# Editing a minibinder against Holliday junction resolvase

Target, Holliday junction resolvase: MSASKRKGDGYERELAGYLRENLGIDCHRAPLSGGGFVIAGGTADLVGTPLLFVEAKRTEKISVRAALRQACRNKATTNSPETPIVITRQNRMTTGESLVVLTLDDFLPFYEAALEKHGYAHQPAEQQQPRA

Starting design, an 84-residue minibinder: MVEELLELFRELLREAPRPATASLKAPEGIYIAKVIKVGDKVRIELYLYRPGDDDGVGVQAEIEKNEEALREVIEKFLEELRRR

Predicted complex (target, then binder):
Amino acid sequence: MSASKRKGDGYERELAGYLRENLGIDCHRAPLSGGGFVIAGGTADLVGTPLLFVEAKRTEKISVRAALRQACRNKATTNSPETPIVITRQNRMTTGESLVVLTLDDFLPFYEAALEKHGYAHQPAEQQQPRA
Amino acid sequence: MVEELLELFRELLREAPRPATASLKAPEGIYIAKVIKVGDKVRIELYLYRPGDDDGVGVQAEIEKNEEALREVIEKFLEELRRR
Repeated sequence: MSASKRKGDGYERELAGYLRENLGIDCHRAPLSGGGFVIAGGTADLVGTPLLFVEAKRTEKISVRAALRQACRNKATTNSPETPIVITRQNRMTTGESLVVLTLDDFLPFYEAALEKHGYAHQPAEQQQPRA
Repeated sequence: MVEELLELFRELLREAPRPATASLKAPEGIYIAKVIKVGDKVRIELYLYRPGDDDGVGVQAEIEKNEEALREVIEKFLEELRRR
């Protein structure tokens, strides 16, 4: 098996295993077109990641804005309301050293939930402003 | 298996307003189901990952929100699995 041709495939499996092991979710690498029934171009790189639309990038050089735009385009193709994120690492990093890239606007609901769990938020933004 | 997957999707269809996903463990592997609201319709995604097979197979369809349409997607998916 060529390591260079399987680098991207290996990372998706690596991430799926990491998420299963650490979070207990049934996360798997998305089926590829030609080998599965999947509609081309509209699938996140991982299946079984509630709330998140994941784009996985294992590369020495990353353009975070371009990668995130690709995740957003793929998410839009499926009409998914899930949050588009990029998970990325270089070759010599561990899985857990992967970076998670998303917009600050998309990060706020996750941080708000964590604050509420720990008792820090008194007036969530949506309850504080009458924005219909 | 059809009835089990139908029940799985019924549970997912009760969740609002974000897409919901769930899994069903079976002897042949792990089924993963996902529902996305698309206006008055729904997008259904259904995958099977066989033991030791990371590549999986799946189907995606946009259907009317009713049990007959859902059953048809499930039945076609399971039939296609037998061909492969």

The site consists mostly of target loops. One stretch runs from Asp26 to Pro50, including a glycine-rich segment around Phe37, and another spans Thr78 to Glu82. The binder lays a four-stranded sheet against them, while its loop residues Asp54 and Asp55 pair with target arginines. All structures and binding outcomes here are computational predictions, not measured in any experiment.

Each step edits the incumbent, the best design so far, and is compared with it.

## The sheet beside target Thr78 to Glu82

Step 1 combines R18K and K34E, and the model rates the result less likely to bind. Binder Lys34, on strand 2, forms a salt bridge with target Glu82. Glu34 finds a hydrogen bond to the target's Gly48 backbone but puts like charges together. That repulsion is the plausible cause, though the loop edit at 18, which barely involves the target, is not tested separately.

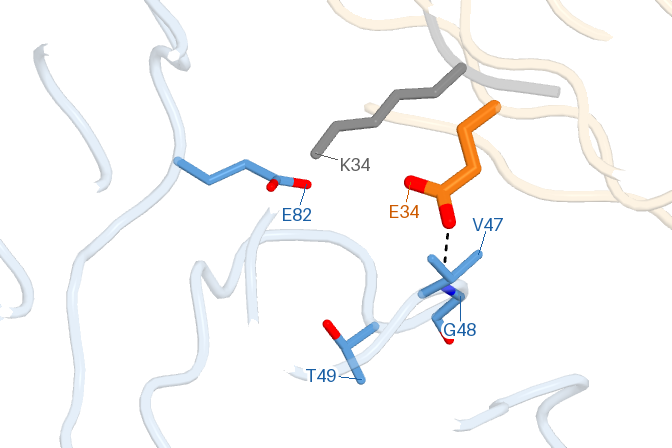
K34E near target Gly48 and Glu82, with the old side chain gray, the new one orange and target residues blue. In every panel, a dashed line is a polar contact in that particular model; the text follows the consensus of the predictions, so the two can differ.

Step 2, R43E, also lowers the predicted chance of binding. On binder strand 3, Arg43 rests against target Thr78, whereas the shorter glutamate only grazes Thr78 and Asn79. Binder Val38 loses target Asn79 too. Arginine's reach may matter here, as may its charge.

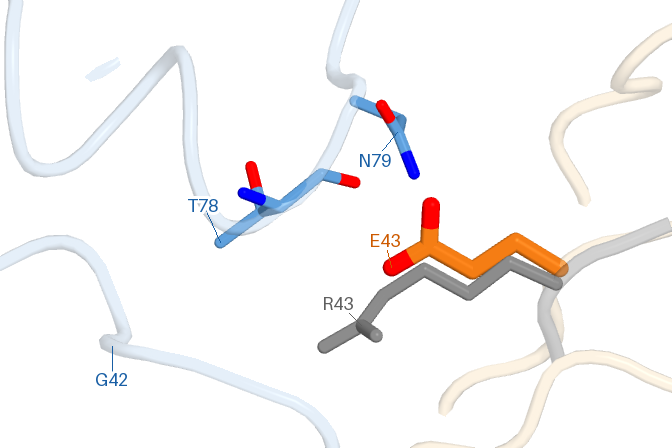
R43E beside target Gly42, Thr78 and Asn79.

## Strands 3 and 4 at the glycine-rich loop

Step 3 tries V57T, leaving the modelled likelihood of binding about the same. Binder Val57, on strand 4, packs against target Phe37. The similarly sized but polar threonine gives up that contact, while binder Val59 picks up target Val38, perhaps compensating. The incumbent stays.

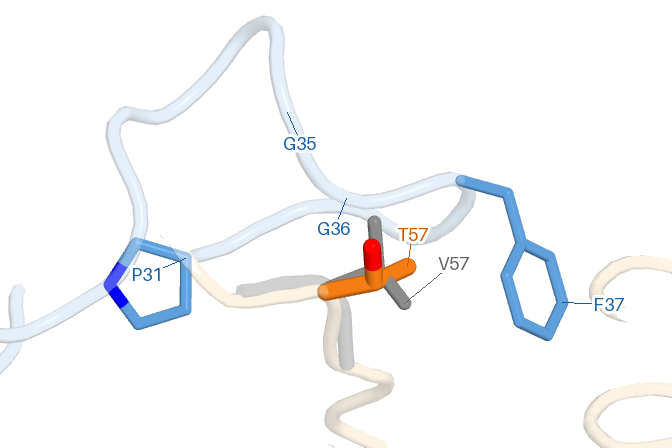
V57T with target Pro31, Gly35, Gly36 and Phe37.

Step 4 pairs Y47I with V59G and is far less likely to bind, by the model. On strand 3, isoleucine keeps the tyrosine's contacts with target Pro31 and Val47, but binder Val57 slips off target Phe37. Losing the aromatic ring could hurt, and so could placing a flexible glycine in strand 4.

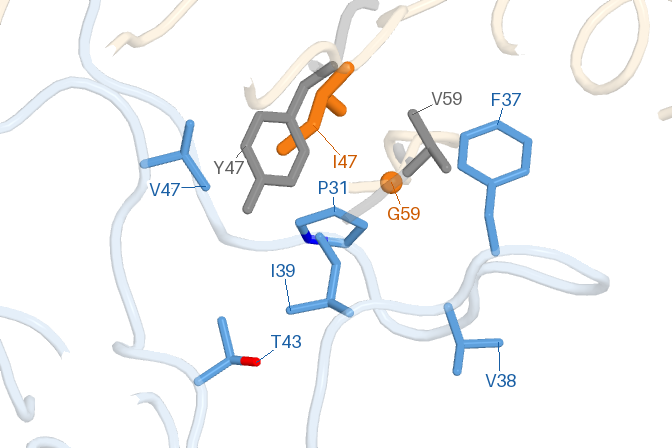
Y47I and V59G near target Pro31, Phe37, Ile39 and Val47.

With G58K in step 5, predicted binding becomes less likely. Neither residue makes more than glancing contact from strand 4, yet binder Ile36, Val38 and Val57 lose their packing on target Ser80, Asn79 and Phe37, respectively. A long side chain here may shift how the sheet sits.

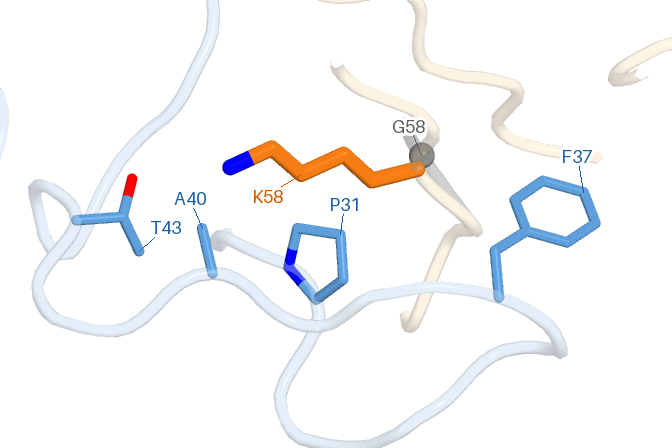
G58K near target Pro31, Phe37, Ala40 and Thr43.

Step 6 brings Y47M and V57I, which the model finds less likely to bind. Methionine still covers target Pro31 and Val47, but binder Ile57 has no steady partner, and binder Phe77 leaves target Phe37. Either edit could be responsible.

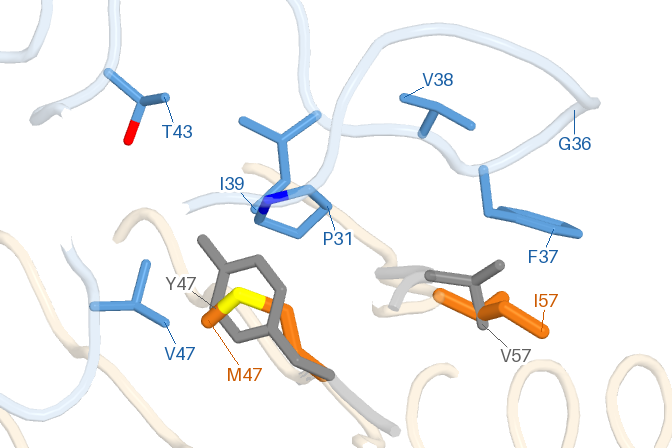
Y47M and V57I facing target Pro31, Phe37 and Val47.

## Around target His28

Step 7, Y49A with V57I, makes binding far less likely in the model. Binder Tyr49, on strand 3, packs against target His28 and Pro31 and hydrogen-bonds to the Arg29 backbone. Alanine retains only the His28 contact, and Ile57 merely brushes target Pro31. Removing a side chain that supplies both packing and a polar anchor is the likelier cause, though it is not isolated.

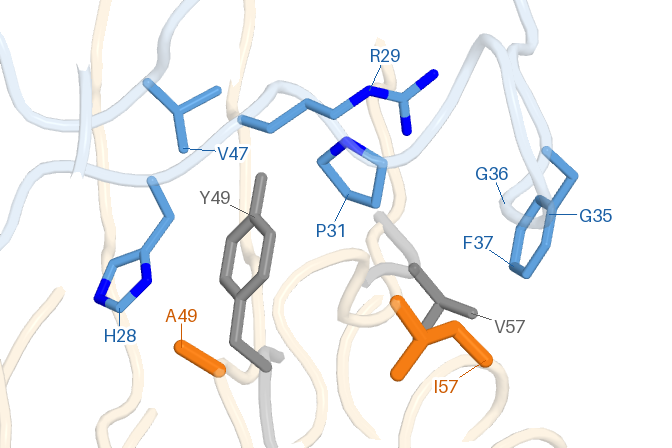
Y49A and V57I near target His28, Arg29, Pro31 and Phe37.

Step 8 makes I32R, and the predicted chance of binding falls sharply. Binder Ile32, on strand 2, sits against target His28 and Val47. With arginine there, the model cannot place the binder confidently, so the new contacts are unknown. A long, charged side chain probably fits poorly in this partly hydrophobic spot.

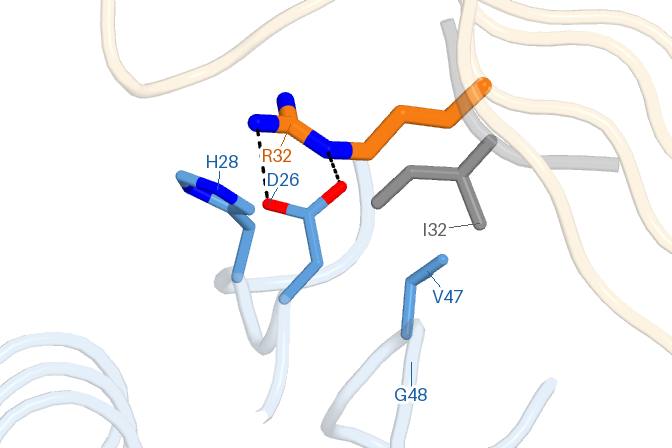
I32R with target Asp26, His28, Val47 and Gly48.

## Strand 1 and the loop before it

Step 9, A16L, yields a design more likely to bind, by the model, and it becomes the incumbent. Neither alanine nor leucine at this binder loop position steadily touches the target, so contacts do not explain the gain.

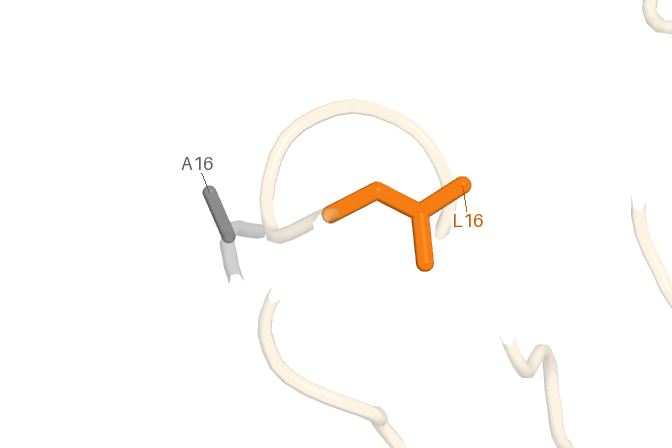
A16L, with the old binder laid onto the new pose and no target residue close enough to draw.

Step 10 combines S23D and E80D, leaving the design far less likely to bind according to the model. Binder Ser23, on strand 1, hydrogen-bonds to target Asp26, and aspartate replaces that bond with neighbouring negative charges. On helix 2, Asp80 still packs against target Phe37 as Glu80 does, so suspicion falls mainly on S23D.

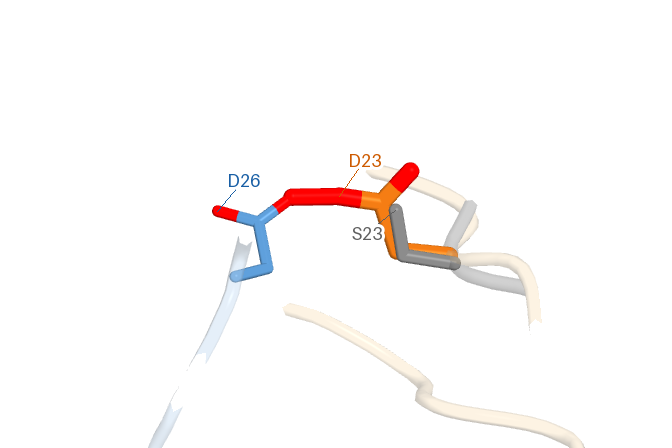
S23D opposite target Asp26.

In step 11, R18E and L48F raise the predicted likelihood of binding, and both are carried forward. Neither the loop position nor the strand 3 position steadily contacts the target, before or after. Elsewhere, binder Asp54 gains a salt bridge with target Arg20 and a hydrogen bond to His28, and binder Arg43 bonds to the target's Ala40 backbone, though binder Tyr49 loses target Pro31. The benefit seems indirect and cannot be assigned to either edit.

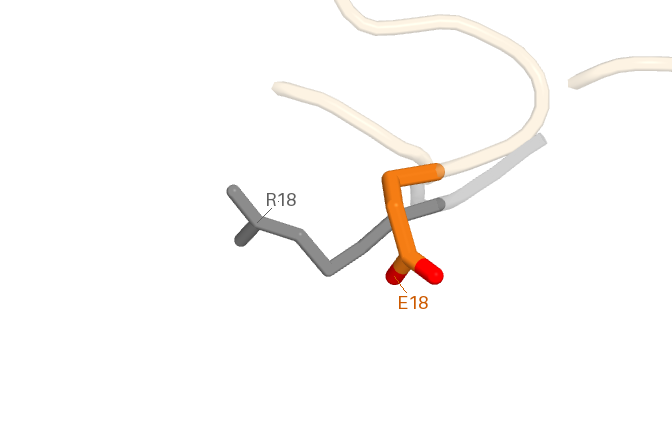
R18E, with no target residue close enough to draw.

## Along the central sheet

Step 12 joins V57I with E62V, both on strand 4. The model judges this design more likely to bind, and it takes over as incumbent. Binder position 57 trades target Phe37 for Gly35, while position 62 goes from grazing target Asn79 to grazing Ala40. Binder Arg43 moves its backbone bond from target Ala40 to Gly41. Valine's preference for strands may help, but V57I also appears in steps 6 and 7, and neither edit earns the credit alone.

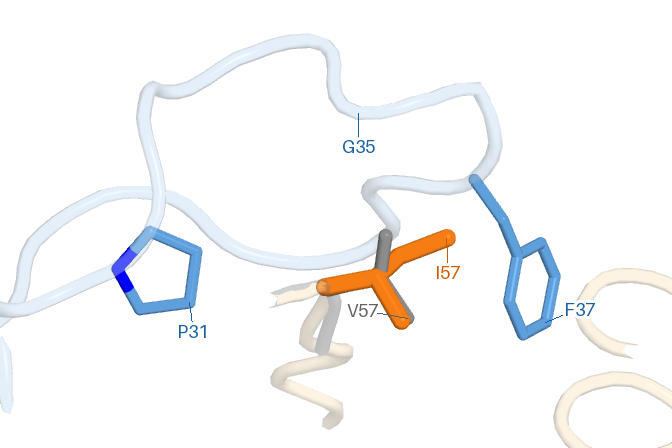
V57I beside target Pro31, Gly35 and Phe37.

Step 13 applies Y47I alone, and binding becomes far less likely by the model. In this incumbent, binder Tyr47 hydrogen-bonds to target Thr43 as well as packing on Pro31 and Val47. Isoleucine keeps the packing and adds target Ile39, but cannot make that bond. The bonds from binder Arg43 and Gln60 to the target backbone at Gly41 and Ala40 also disappear. Hydrophobic contact alone appears insufficient here.

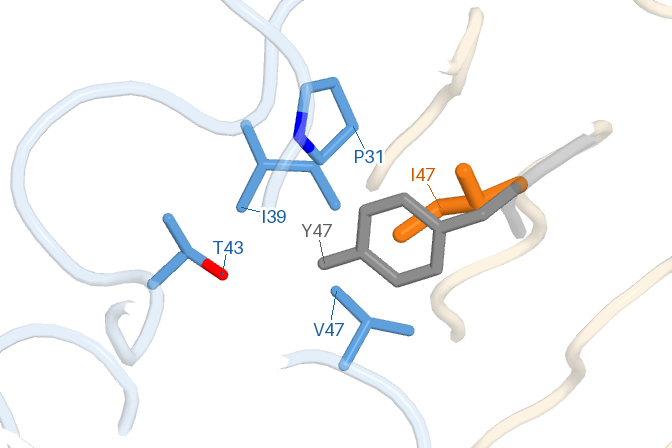
Y47I among target Pro31, Ile39, Thr43 and Val47.

For step 14, K34L plus Y47F, the model again makes binding far less likely. Leucine forfeits the salt bridge to target Glu82. Phenylalanine preserves the ring and its packing but lacks the hydroxyl for target Thr43, and the same backbone bonds vanish as in step 13. Both polar losses may contribute.

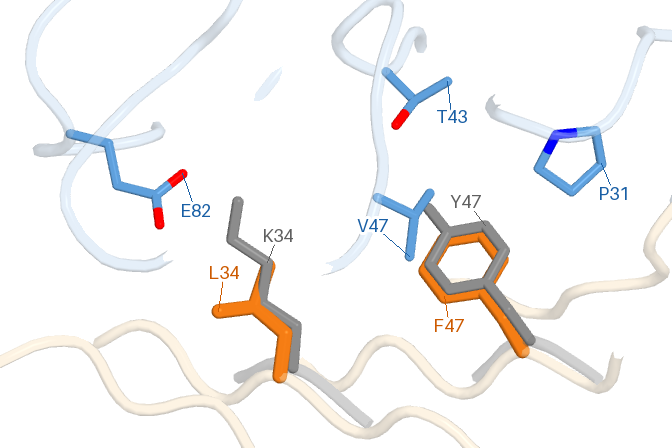
Y47F and K34L with target Pro31, Thr43, Val47 and Glu82.

## Strand 2 and helix 2

Step 15, I36G with F77I, greatly reduces the modelled chance of binding. Binder Ile36 packs on target Ser80, a contact glycine cannot supply, and binder Arg43 shifts from the target backbone at Gly41 and Gly42 to Thr78. Helix position 77 only skims target Phe37 either way, so any effect there may act through the binder's own fold.

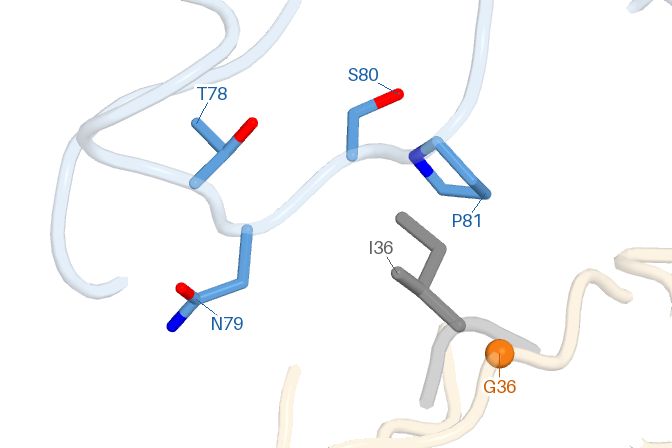
I36G near target Thr78, Asn79, Ser80 and Pro81.

Step 16 uses I36T and F77L, and is less likely to bind by the model. Threonine touches target Pro81 instead of Ser80, Leu77 has no steady target contact, and hydrogen bonds to target Ala40, Gly41 and Thr43 are lost. The milder drop than in step 15 is consistent with position 36 needing a branched side chain, but position 77 differs too.

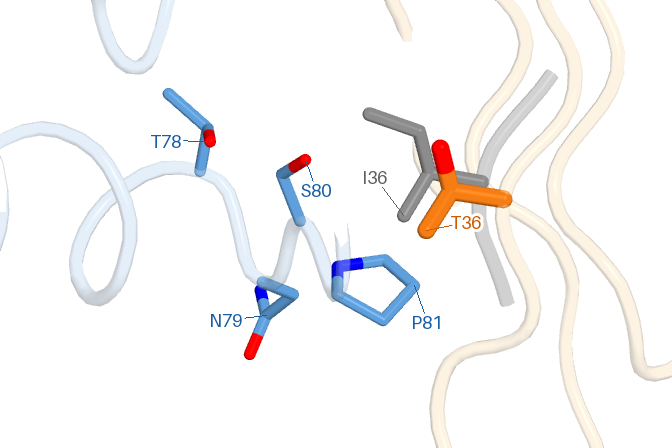
I36T near target Thr78, Asn79, Ser80 and Pro81.

## What the target asks of a binder

The best design comes from step 12 and carries A16L, R18E, L48F, V57I and E62V. By the model, it is far more likely to bind than the start, and its interface is confidently predicted.

Final design: MVEELLELFRELLRELPEPATASLKAPEGIYIAKVIKVGDKVRIELYFYRPGDDDGIGVQAVIEKNEEALREVIEKFLEELRRR

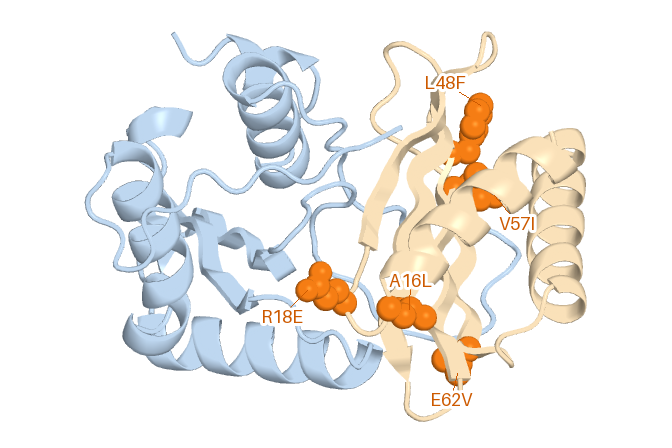
The final complex, target pale blue and binder pale orange, with side chains that differ from the start as orange spheres.

The predictions favor a sheet that combines packing with well-placed polar groups. Single edits give the clearest support to binder Ile32 as a hydrophobic partner for target His28 and Val47, Tyr47 as a ring with a hydroxyl for Thr43, and Arg43 as a long side chain reaching Thr78 and the glycine-rich backbone. Paired edits suggest keeping binder Tyr49 against target His28 and Arg29, Lys34 opposite Glu82, Ser23 bonded to Asp26, and Ile36 on Ser80. Binder Asp54 and Asp55 complement the target's arginines, though neither is tested.

The model argues against acids facing target Asp26 or Glu82, arginine at binder position 32, lysine in place of binder Gly58, and probably glycine substitutions within the strands. Binder position 57 seems more tolerant. The favored edits all leave the main anchors intact and fall at positions with light or no target contact.